# Nanobody replacements against a Micromonosporaceae HAD family phosphatase

The nanobody covered a largely helical surface of a HAD family phosphatase from Micromonosporaceae, where leucine, alanine and proline lay among polar side chains and adjoining loops. All structures were predicted, and every verdict on binding was computed from their interfaces rather than measured.

Target sequence: MTVLAFDLGGVLFTDGTAEFAAHLHDDHGVDLAQARHLLTGPLGSAYRRGELTRDAFWHAFRQALGLSVPADELAARWIDGYRLDSGTRDLIRQLSRHHGVYYLSDNVAERVDAVERRHRFLGLFTGGVFSHEAGVRKPDPRIYQVLLDRTGVEARHVVYIDDKDWALVPAAALGMTTILFRGSGHLRRELVRLGLLPGDQ

Starting nanobody: QVQLQESGGGLVQAGGSLRLSCAASGSISRILVTGWYRQAPGKQREFVAISSGEDADYAGSVKGRFTISRDNAKNTVYLQMNSLEPEDTAVYYCNVITRRGAYWGQGTQVTVSA

Folding the sequences together gives this model.
């Protein structure tokens, strides 16, 4: 029995991180590379692993960049970039009729809570793994093993979809089938090729 | 309550090396993220190096020359600075981040002469 596992940012949703960094640069004069580094490097990693409270993260972030903007405003702007891809949602809904569907996502609790309130997206899935709950993130092989344990199937029965080629590497090494996400149209064609959706869809 | 004390700065000729230390004292919980920043006269504070347990990253201008490390038993963070250039002249600040707090040192001067 085949199950499917999906990244969220860049797949079901837009990622929003590059847009947020650009906002900080354009509106607050922050060096773009420095903003991106804090969001995606060791500080942002610790936050996505659930190691830092929201307050510790935003305090460190604001201090490193010399920002006086309130944390709630910064968080809201980052979260607003996380916009639903309805084409991918519709494919997930269609797949869920005959397959277990799971998420595997690097995220932070604050964004997940806000996006769930906005979109009720968790109901699309059988289950899933968030980095902030698991304490590890992609591409650490351990988070892929947590996913496998949660699905209850062997890796050869998992199809993993992610928009980042580096995130596919540990999945493939464990024996999962991988798809590099290039939009919902491309994803549909790949799913048809694998026999997971009908060819007339 | 938590205090960070940087040391190891000073005057060095171009091409030389320095090792900065940053010792955390007081009641500090587990250190999760560490960093070094610097500020030259008339410039904004800029990122130098940052690490969390598995990862380290560096500003492009120091990559390959500087190495961040730490000793968890001593609650001490280090910056090894090799092949120093006059453009590295600045006050260097360490940063230590725990689950619920972020702390900064008062800085140590590094001066690199031609």
């Amino acid at each position: 029995m085949t199950v499917l596992a999906f990244d969220l940012g860049g797949v079901l949703f837009t990622d929003g991180t590059a847009e947020f960094a650009a906002h900080l640069h354009d509106d607050h004069g922050v060096d773009l590379a420095q903003a991106r580094h804090l969001l995606t490097g060791p500080l942002g990693s610790a936050y996505r692993r659930g190691e830092l409270t929201r307050d510790a993260f935003w305090h460190a972030f604001r201090q490193a960049l010399g920002l006086s903007v309130p944390a709630d405003e910064l968080a809201a702007r980052w979260i607003d970039g996380y916009r639903l891809d309805s084409g991918t949602r519709d494919l997930i809904r269609q797949l869920s009729r005959h397959h277990g569907v799971y998420y595997l996502s690097d995220n932070v609790a604050e964004r997940v809570d806000a996006v769930e309130r906005r979109h009720r997206f968790l109901g699309l899935f059988t289950g899933g793994v968030f980095s902030h709950e698991a304490g590890v993130r992609k591409p650490d092989p351990r988070i892929y093993q947590v996913l496998l344990d949660r699905t209850g199937v062997e890796a050869r029965h998992v199809v993993y979809i992610d928009d980042k080629d580096w995130a596919l590497v540990p999945a493939a090494a464990l024996g999962m089938t991988t798809i590099l996400f290039r939009g919902s149209g491309h994803l549909r064609r790949e799913l048809v090729r694998l026999g997971l959706l009908p060819g007339d869809q | 309550q938590v205090q960070l004390q940087e040391s190891g700065g000073g005057l060095v000729q171009a091409g030389g090396s320095l090792r900065l230390s940053c010792a955390a004292s007081g009641s500090i919980s587990r250190i999760l993220v560490t960093g070094w920043y610097r500020q030259a006269p008339g410039k904004q504070r800029e990122f130098v190096a940052i690490s969390s347990g598995e990862d380290a990253d560096y500003a492009g201008s120091v990559k390959g020359r500087f190495t961040i490390s730490r000793d968890n038993a001593k609650n001490t963070v280090y910056l090894q600075m090799n092949s120093l250039e006059p453009e590295d002249t600045a006050v260097y600040y360490c940063n230590v981040i725990t689950r619920r707090g972020a702390y900064w040192g008062q800085g140590t001067q590094v001066t690199v002469s031609a």

Numbering runs sequentially along each chain, without an antibody scheme. Each mutant was built on the incumbent, the best design up to that point.

## p.Ser52Val

The binder's CDR2 Ser52 lay against target Pro42 and hydrogen-bonded to Arg49. The predicted affinity of p.Ser52Val came out far ahead of the starting design's, making it the incumbent. Valine met target Leu43 in a shifted pose, while binder Tyr37, Phe47 and Asp55 picked up target Gln63, Ala64 and Pro42, respectively. Nonpolar packing and the reseating apparently outweighed the lost hydrogen bond.

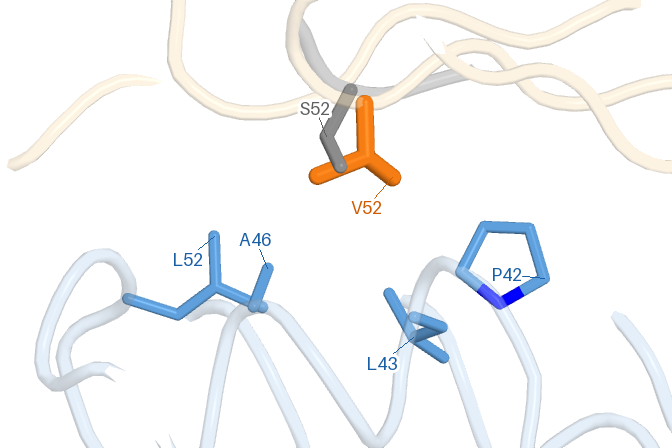
p.Ser52Val near target Pro42, Leu43, Ala46 and Leu52, with the old binder overlaid on the new pose, the old side chain gray, the new orange and target residues blue. These views use one predicted model apiece and draw its polar contacts as dashes; some don't hold up in repeat predictions, and the text doesn't count them.

## p.Val33Ile/p.Asp57Tyr/p.Ala102His

Binder Val33 (CDR1) touched target Leu52, and Ala102 (CDR3) touched target His59. In CDR2, Asp57 hydrogen-bonded to target His37 and rested against it and Pro42. Set against the incumbent, the mutant was predicted to bind far less well. The pose changed: Ile33 met target Leu43 and Leu52, Tyr57 moved to Gln34, Leu38 and Ala64, and His102 had no lasting partner. The larger side chains may not have fitted the old arrangement, though none could be blamed individually.

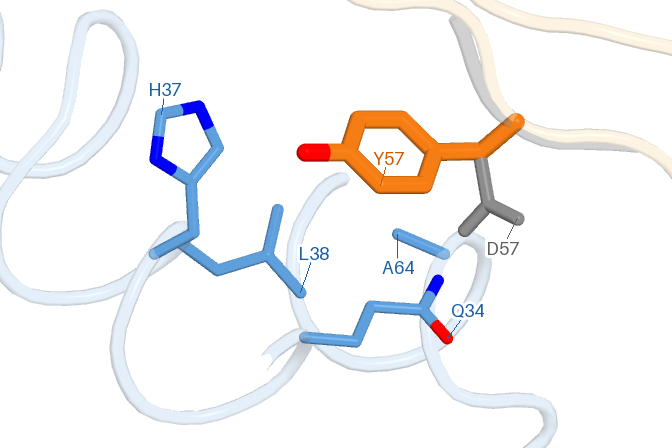
p.Asp57Tyr with target Gln34, His37, Leu38 and Ala64, the old binder overlaid on the new pose.

## p.Asp57Gly/p.Asn95Thr

Binder Asp57 held target His37 and Pro42, while Asn95 in CDR3 grazed target His59. Carrying both replacements, the nanobody was expected to be a much weaker binder than the incumbent. It docked differently, with Gly57 brushing target Glu51 and Thr95 on Pro42. Losing the hydrogen bond to His37 plausibly removed an anchor, but the threonine could also have contributed.

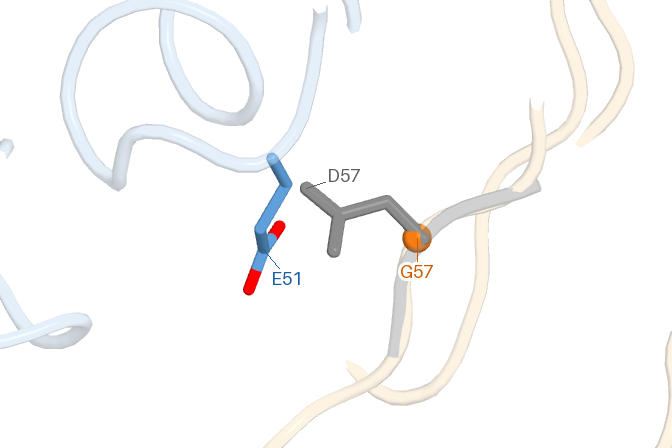
p.Asp57Gly near target Glu51, the old binder overlaid on the new pose.

## p.Ile50Leu/p.Arg100Asp

Binder Ile50 in CDR2 leaned on target Leu43, and Arg100 in CDR3 had no consistent partner. The prediction read as a gain in affinity, and this mutant became the incumbent. Leu50 only skimmed target Leu38, and Asp100 remained unengaged. The contacts did not explain the gain.

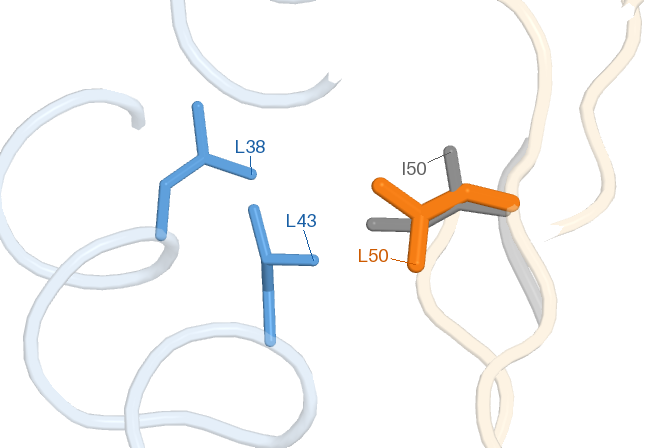
p.Ile50Leu beside target Leu38 and Leu43.

## p.Val33Ala

Binder Val33 sat against target Leu52. The computed verdict on p.Val33Ala was a much worse binder than the incumbent. No reliable pose emerged, so new contacts could not be assigned. Alanine was probably too small to maintain the nonpolar packing there.

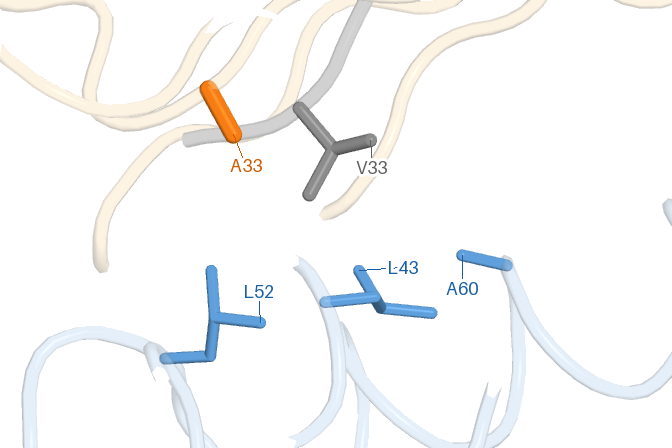
p.Val33Ala with target Leu43, Leu52 and Ala60.

## p.Val52Arg/p.Asp55Gln

In the binder's CDR2, Val52 contacted target Pro42 and Ala46, and Asp55 touched Pro42. The mutant showed sharply reduced predicted binding. In a different pose, Arg52 lay on target Pro42 and formed a salt bridge with Glu51, but also pressed against the like-charged Arg49. Gln55 found no stable contact. Adding a positive charge while removing a negative one may have left that repulsion unbalanced.

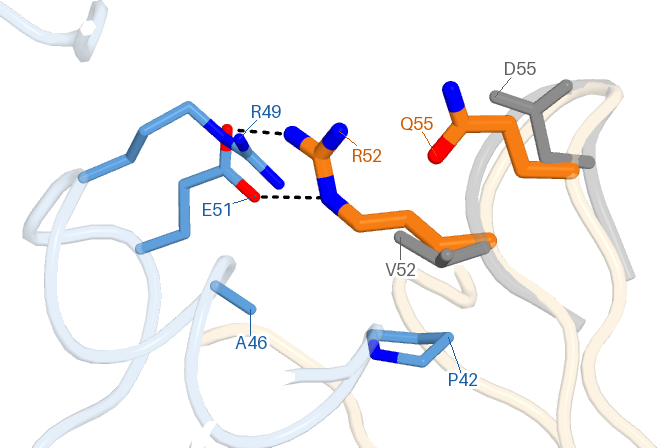
p.Val52Arg/p.Asp55Gln near target Pro42, Ala46, Arg49 and Glu51, the old binder overlaid on the new pose.

## p.Leu32Ile

Binder Leu32 in CDR1 made only glancing contact with target Glu51, Leu52, Thr53 and Ala56. The modelled affinity of p.Leu32Ile fell far behind the incumbent's. Ile32 settled onto target Glu51 and Leu52. Binder Val33 gained target Leu43, and binder Arg99 bonded to the Gly50 backbone but stopped packing against Thr53. These modest changes did not account for so large a drop.

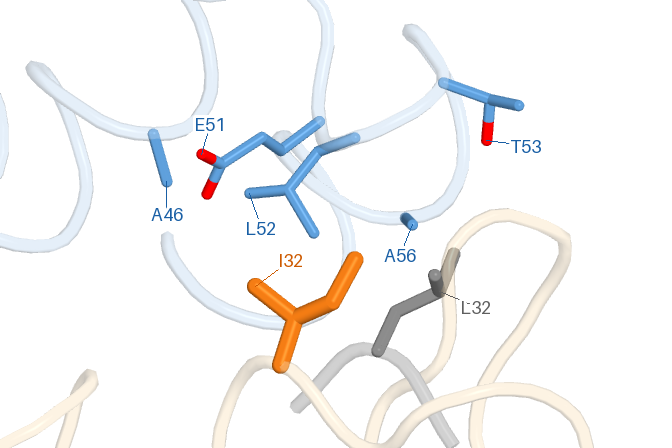
p.Leu32Ile among target Ala46, Glu51, Leu52, Thr53 and Ala56.

## p.Ser29Gly/p.Leu32Ile/p.Ala102Ser

Binder Ser29 in CDR1 had no regular target contact, Leu32 skimmed the stretch around target Leu52, and Ala102 met target His59. Compared with the incumbent, this mutant's computed binding was greatly inferior. Gly29 stayed unengaged, Ile32 touched target Leu52 and Ser102 hydrogen-bonded to His59, while binder Ile97 lost target Ala56. The new hydrogen bond evidently did not rescue a design containing p.Leu32Ile, which had already fared badly alone.

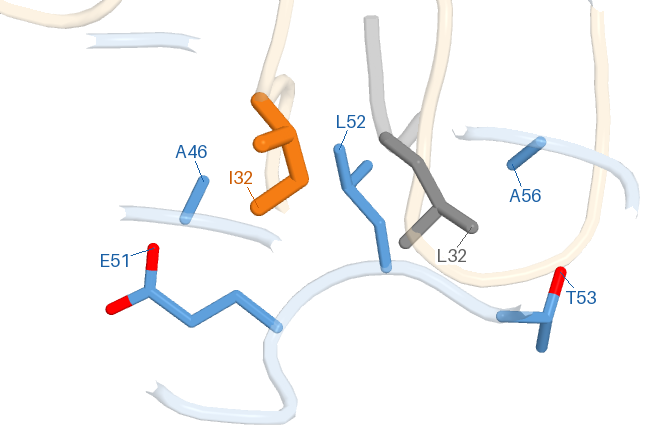
p.Leu32Ile, from the triple mutant, with target Ala46, Glu51, Leu52, Thr53 and Ala56.

## p.Leu32Ile/p.Val52Arg/p.Asp55Glu

Binder Leu32 lay loosely near target Glu51 and Leu52, Val52 covered Pro42 and Ala46, and Asp55 touched Pro42. With these replacements, the nanobody was predicted to be a stronger binder, and it became the incumbent.

The pose shifted, and Ile32 rested on target Glu51 and Leu52. Arg52 spanned target Pro42, Ala46 and Arg49 and paired with Glu51. Glu55 hydrogen-bonded to target Ser45 and formed a salt bridge with Arg49, plausibly offsetting the repulsion between the arginines, as neutral Gln55 could not. Binder Val33 moved from target Leu52 to Leu43, and Phe47 gained a backbone hydrogen bond to target Gln34. The gain belonged to the combination, since Ile32 and Arg52 had each appeared in poorer mutants.

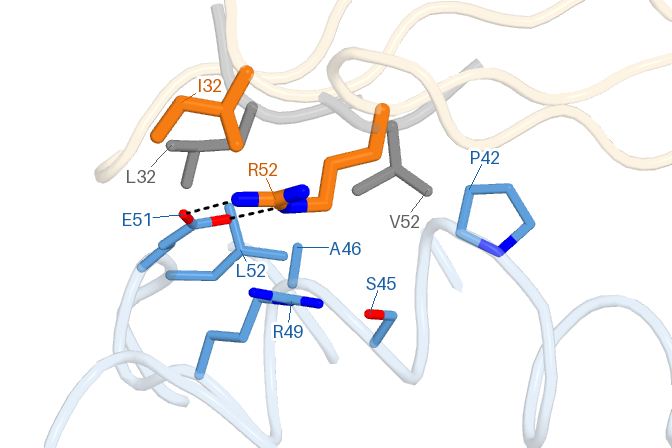
p.Val52Arg and p.Leu32Ile with target Pro42, Ser45, Ala46, Arg49, Glu51 and Leu52, the old binder overlaid on the new pose.

## p.Leu50Pro

In the incumbent, binder Leu50 now rested on target Pro42. For p.Leu50Pro, the model pointed to a loss in affinity. Pro50 touched target His37 instead, and binder Glu55 let go of target Ser45 and Arg49, although binder Gln44 gained bonds to the target backbone at Gly29 and Asp31. Proline's constrained backbone may have disturbed CDR2.

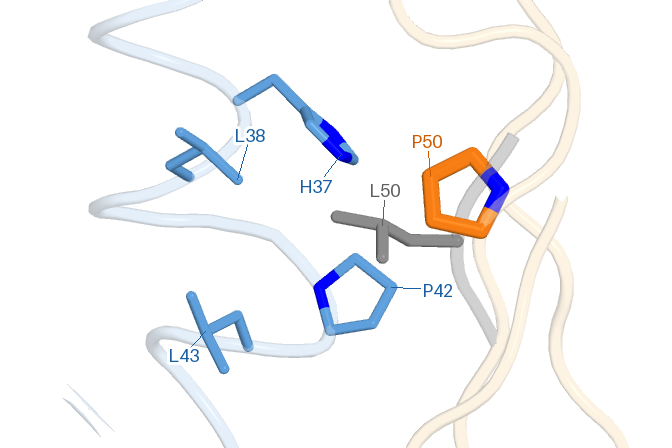
p.Leu50Pro near target His37, Leu38, Pro42 and Leu43.

## p.Asp57Ile/p.Arg99Gln/p.Ala102Ser

Binder Asp57 hydrogen-bonded to target His37, and Ala102 lay on target His59 and Ala60. Arg99 in CDR3 bonded to the target's Gly50 backbone and, through its own backbone, to Thr53. The mutant was rated a far worse binder in the prediction. Packing at binder positions 57 and 102 persisted, as did the Thr53 bonds, but the bonds to target His37 and Gly50 disappeared. Binder Glu55 also lost target Ser45 and Arg49. The combined polar losses were the likely cost.

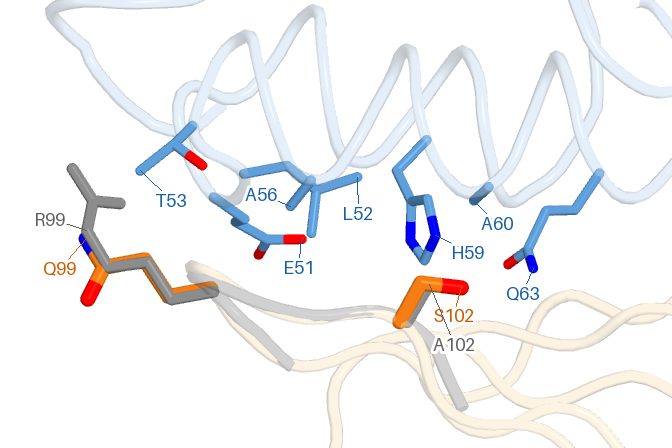
p.Arg99Gln and p.Ala102Ser with target Glu51, Leu52, Thr53, Ala56, His59, Ala60 and Gln63.

## p.Leu50Met/p.Asp57Tyr

Binder Leu50 and Asp57 both touched target Pro42, and Asp57 also packed against and bonded to His37. The mutant showed reduced modelled binding relative to the incumbent. Met50 spread across target His37, Leu38, Pro42 and Leu43, while Tyr57 kept the packing without the hydrogen bond. Binder Phe47 lost its bond to target Gln34, and Glu55 its salt bridge to target Arg49. Broader packing apparently did not repay those losses.

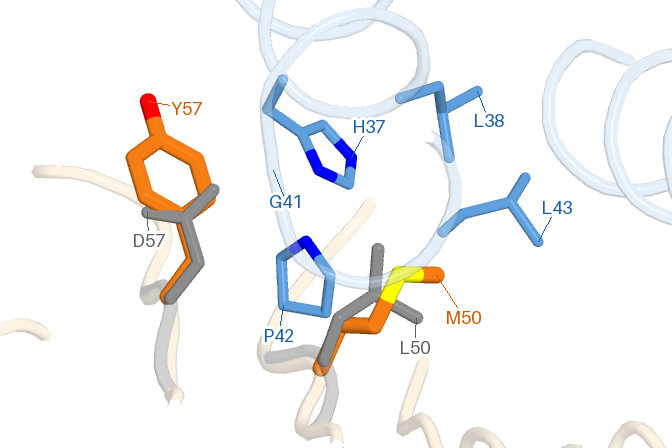
p.Leu50Met/p.Asp57Tyr beside target His37, Leu38, Gly41, Pro42 and Leu43.

## p.Asp57Tyr

Binder Asp57 lay against target His37 and Pro42, hydrogen-bonded to the histidine. The computed affinity of p.Asp57Tyr came out far behind the incumbent's. Tyrosine touched both residues but made no hydrogen bond, and binder Val33, Phe47 and Glu55 lost their respective interactions with target Leu43, Gln34 and Ser45. This single replacement suggested that the compact carboxylate helped seat the wider interface, and that Met50 had softened the damage in the preceding mutant.

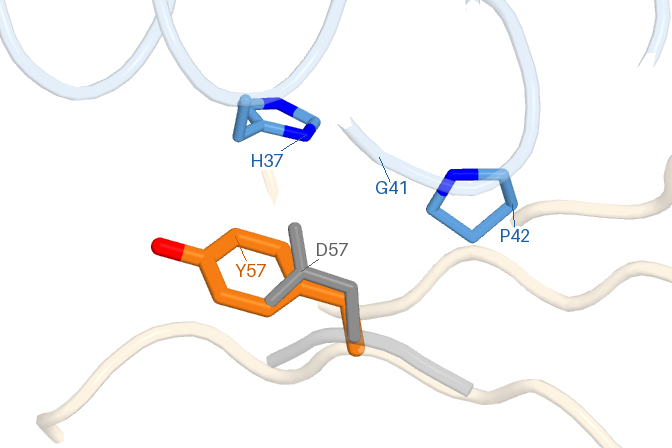
p.Asp57Tyr beside target His37, Gly41 and Pro42.

## p.Leu50Ile/p.Arg52Tyr/p.Ala102Ser

Binder Leu50 touched target Pro42, Arg52 stretched over Pro42, Ala46 and Arg49 to pair with Glu51, and Ala102 met His59 and Ala60. Against the incumbent, predicted binding was much poorer. Ile50 kept target Pro42, while Ser102 retained only Ala60. Tyr52 packed widely and hydrogen-bonded to target Arg49 and Glu51, and binder Arg30 formed a salt bridge with Glu51. Losing the charge at binder position 52 may have mattered, but these plentiful contacts offered no clear explanation.

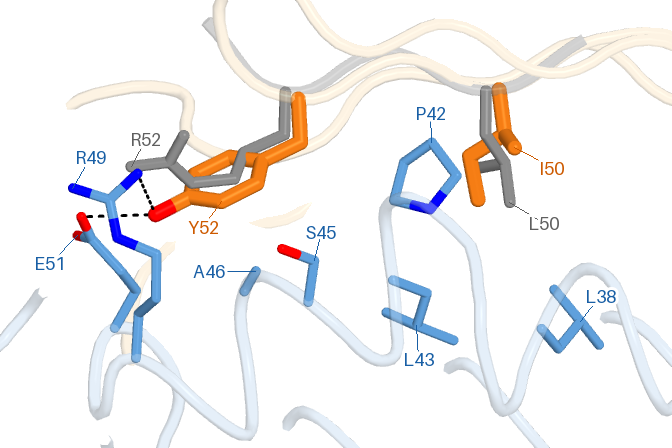
p.Arg52Tyr and p.Leu50Ile with target Leu38, Pro42, Leu43, Ser45, Ala46, Arg49 and Glu51.

## p.Ser51Asp

Binder Ser51 in CDR2 just brushed target Pro42. Carrying p.Ser51Asp, the nanobody was expected to bind more weakly than the incumbent. Asp51 was equally peripheral, and binder Glu55 gained contact with target Pro42. The contacts left the loss unexplained, though a charge with no partner may have been costly.

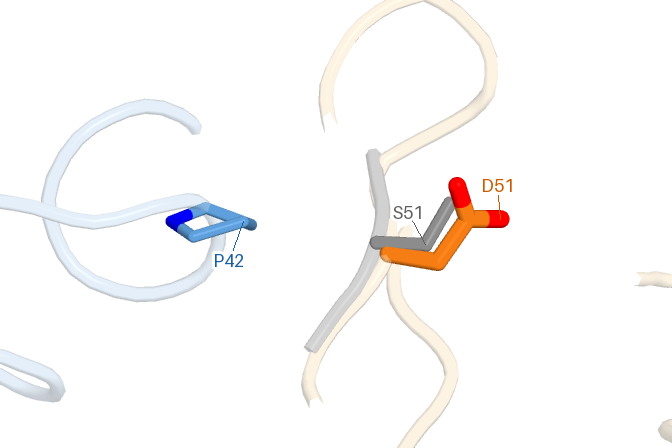
p.Ser51Asp near target Pro42.

## The resulting design and the target's preferences

The best design carried p.Leu32Ile/p.Ile50Leu/p.Ser52Arg/p.Asp55Glu/p.Arg100Asp. It was predicted to bind far better than the starting nanobody, with a confidently modelled interface.

Final nanobody: QVQLQESGGGLVQAGGSLRLSCAASGSISRIIVTGWYRQAPGKQREFVALSRGEEADYAGSVKGRFTISRDNAKNTVYLQMNSLEPEDTAVYYCNVITRDGAYWGQGTQVTVSA

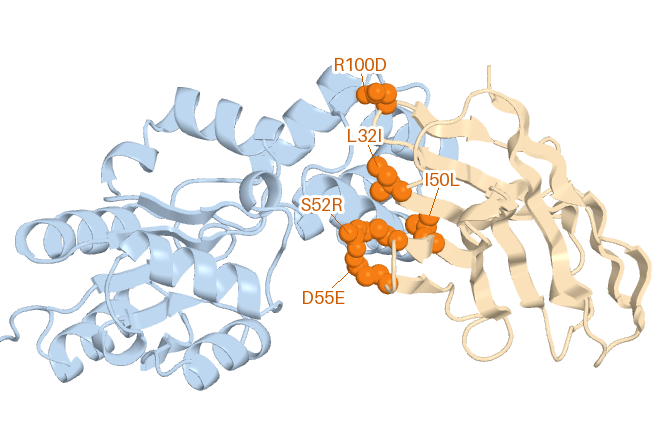
The whole final complex, with the target pale blue, the binder pale orange and side chains that differ from the start as orange spheres.

The predictions favored a nonpolar center, with binder Val33 on target Leu43, Leu50 on Pro42, Ile97 on Leu52 and Ala60, and small Ala102 on His59 and Ala60. The binder's framework Tyr37, Phe47 and Trp104, never varied, covered target Gln34, His37, Gln63 and Ala64.

Around that center, they favored matched polar groups: binder Asp57 for target His37, and Arg99 for the loop from Gly50 to Thr53. Valine served well at binder position 52. Arginine there, paired with target Glu51, did better only alongside Ile32 and a Glu55 that reached target Ser45 and Arg49.

They disfavored alanine at binder position 33, proline at 50, aspartate at 51, tyrosine at 57, and Ile32 without its CDR2 companions. Every mutant that gave up Asp57 or Ala102 fell behind, although Ala102 was never replaced alone. Added packing was generally no substitute for keeping the polar anchors.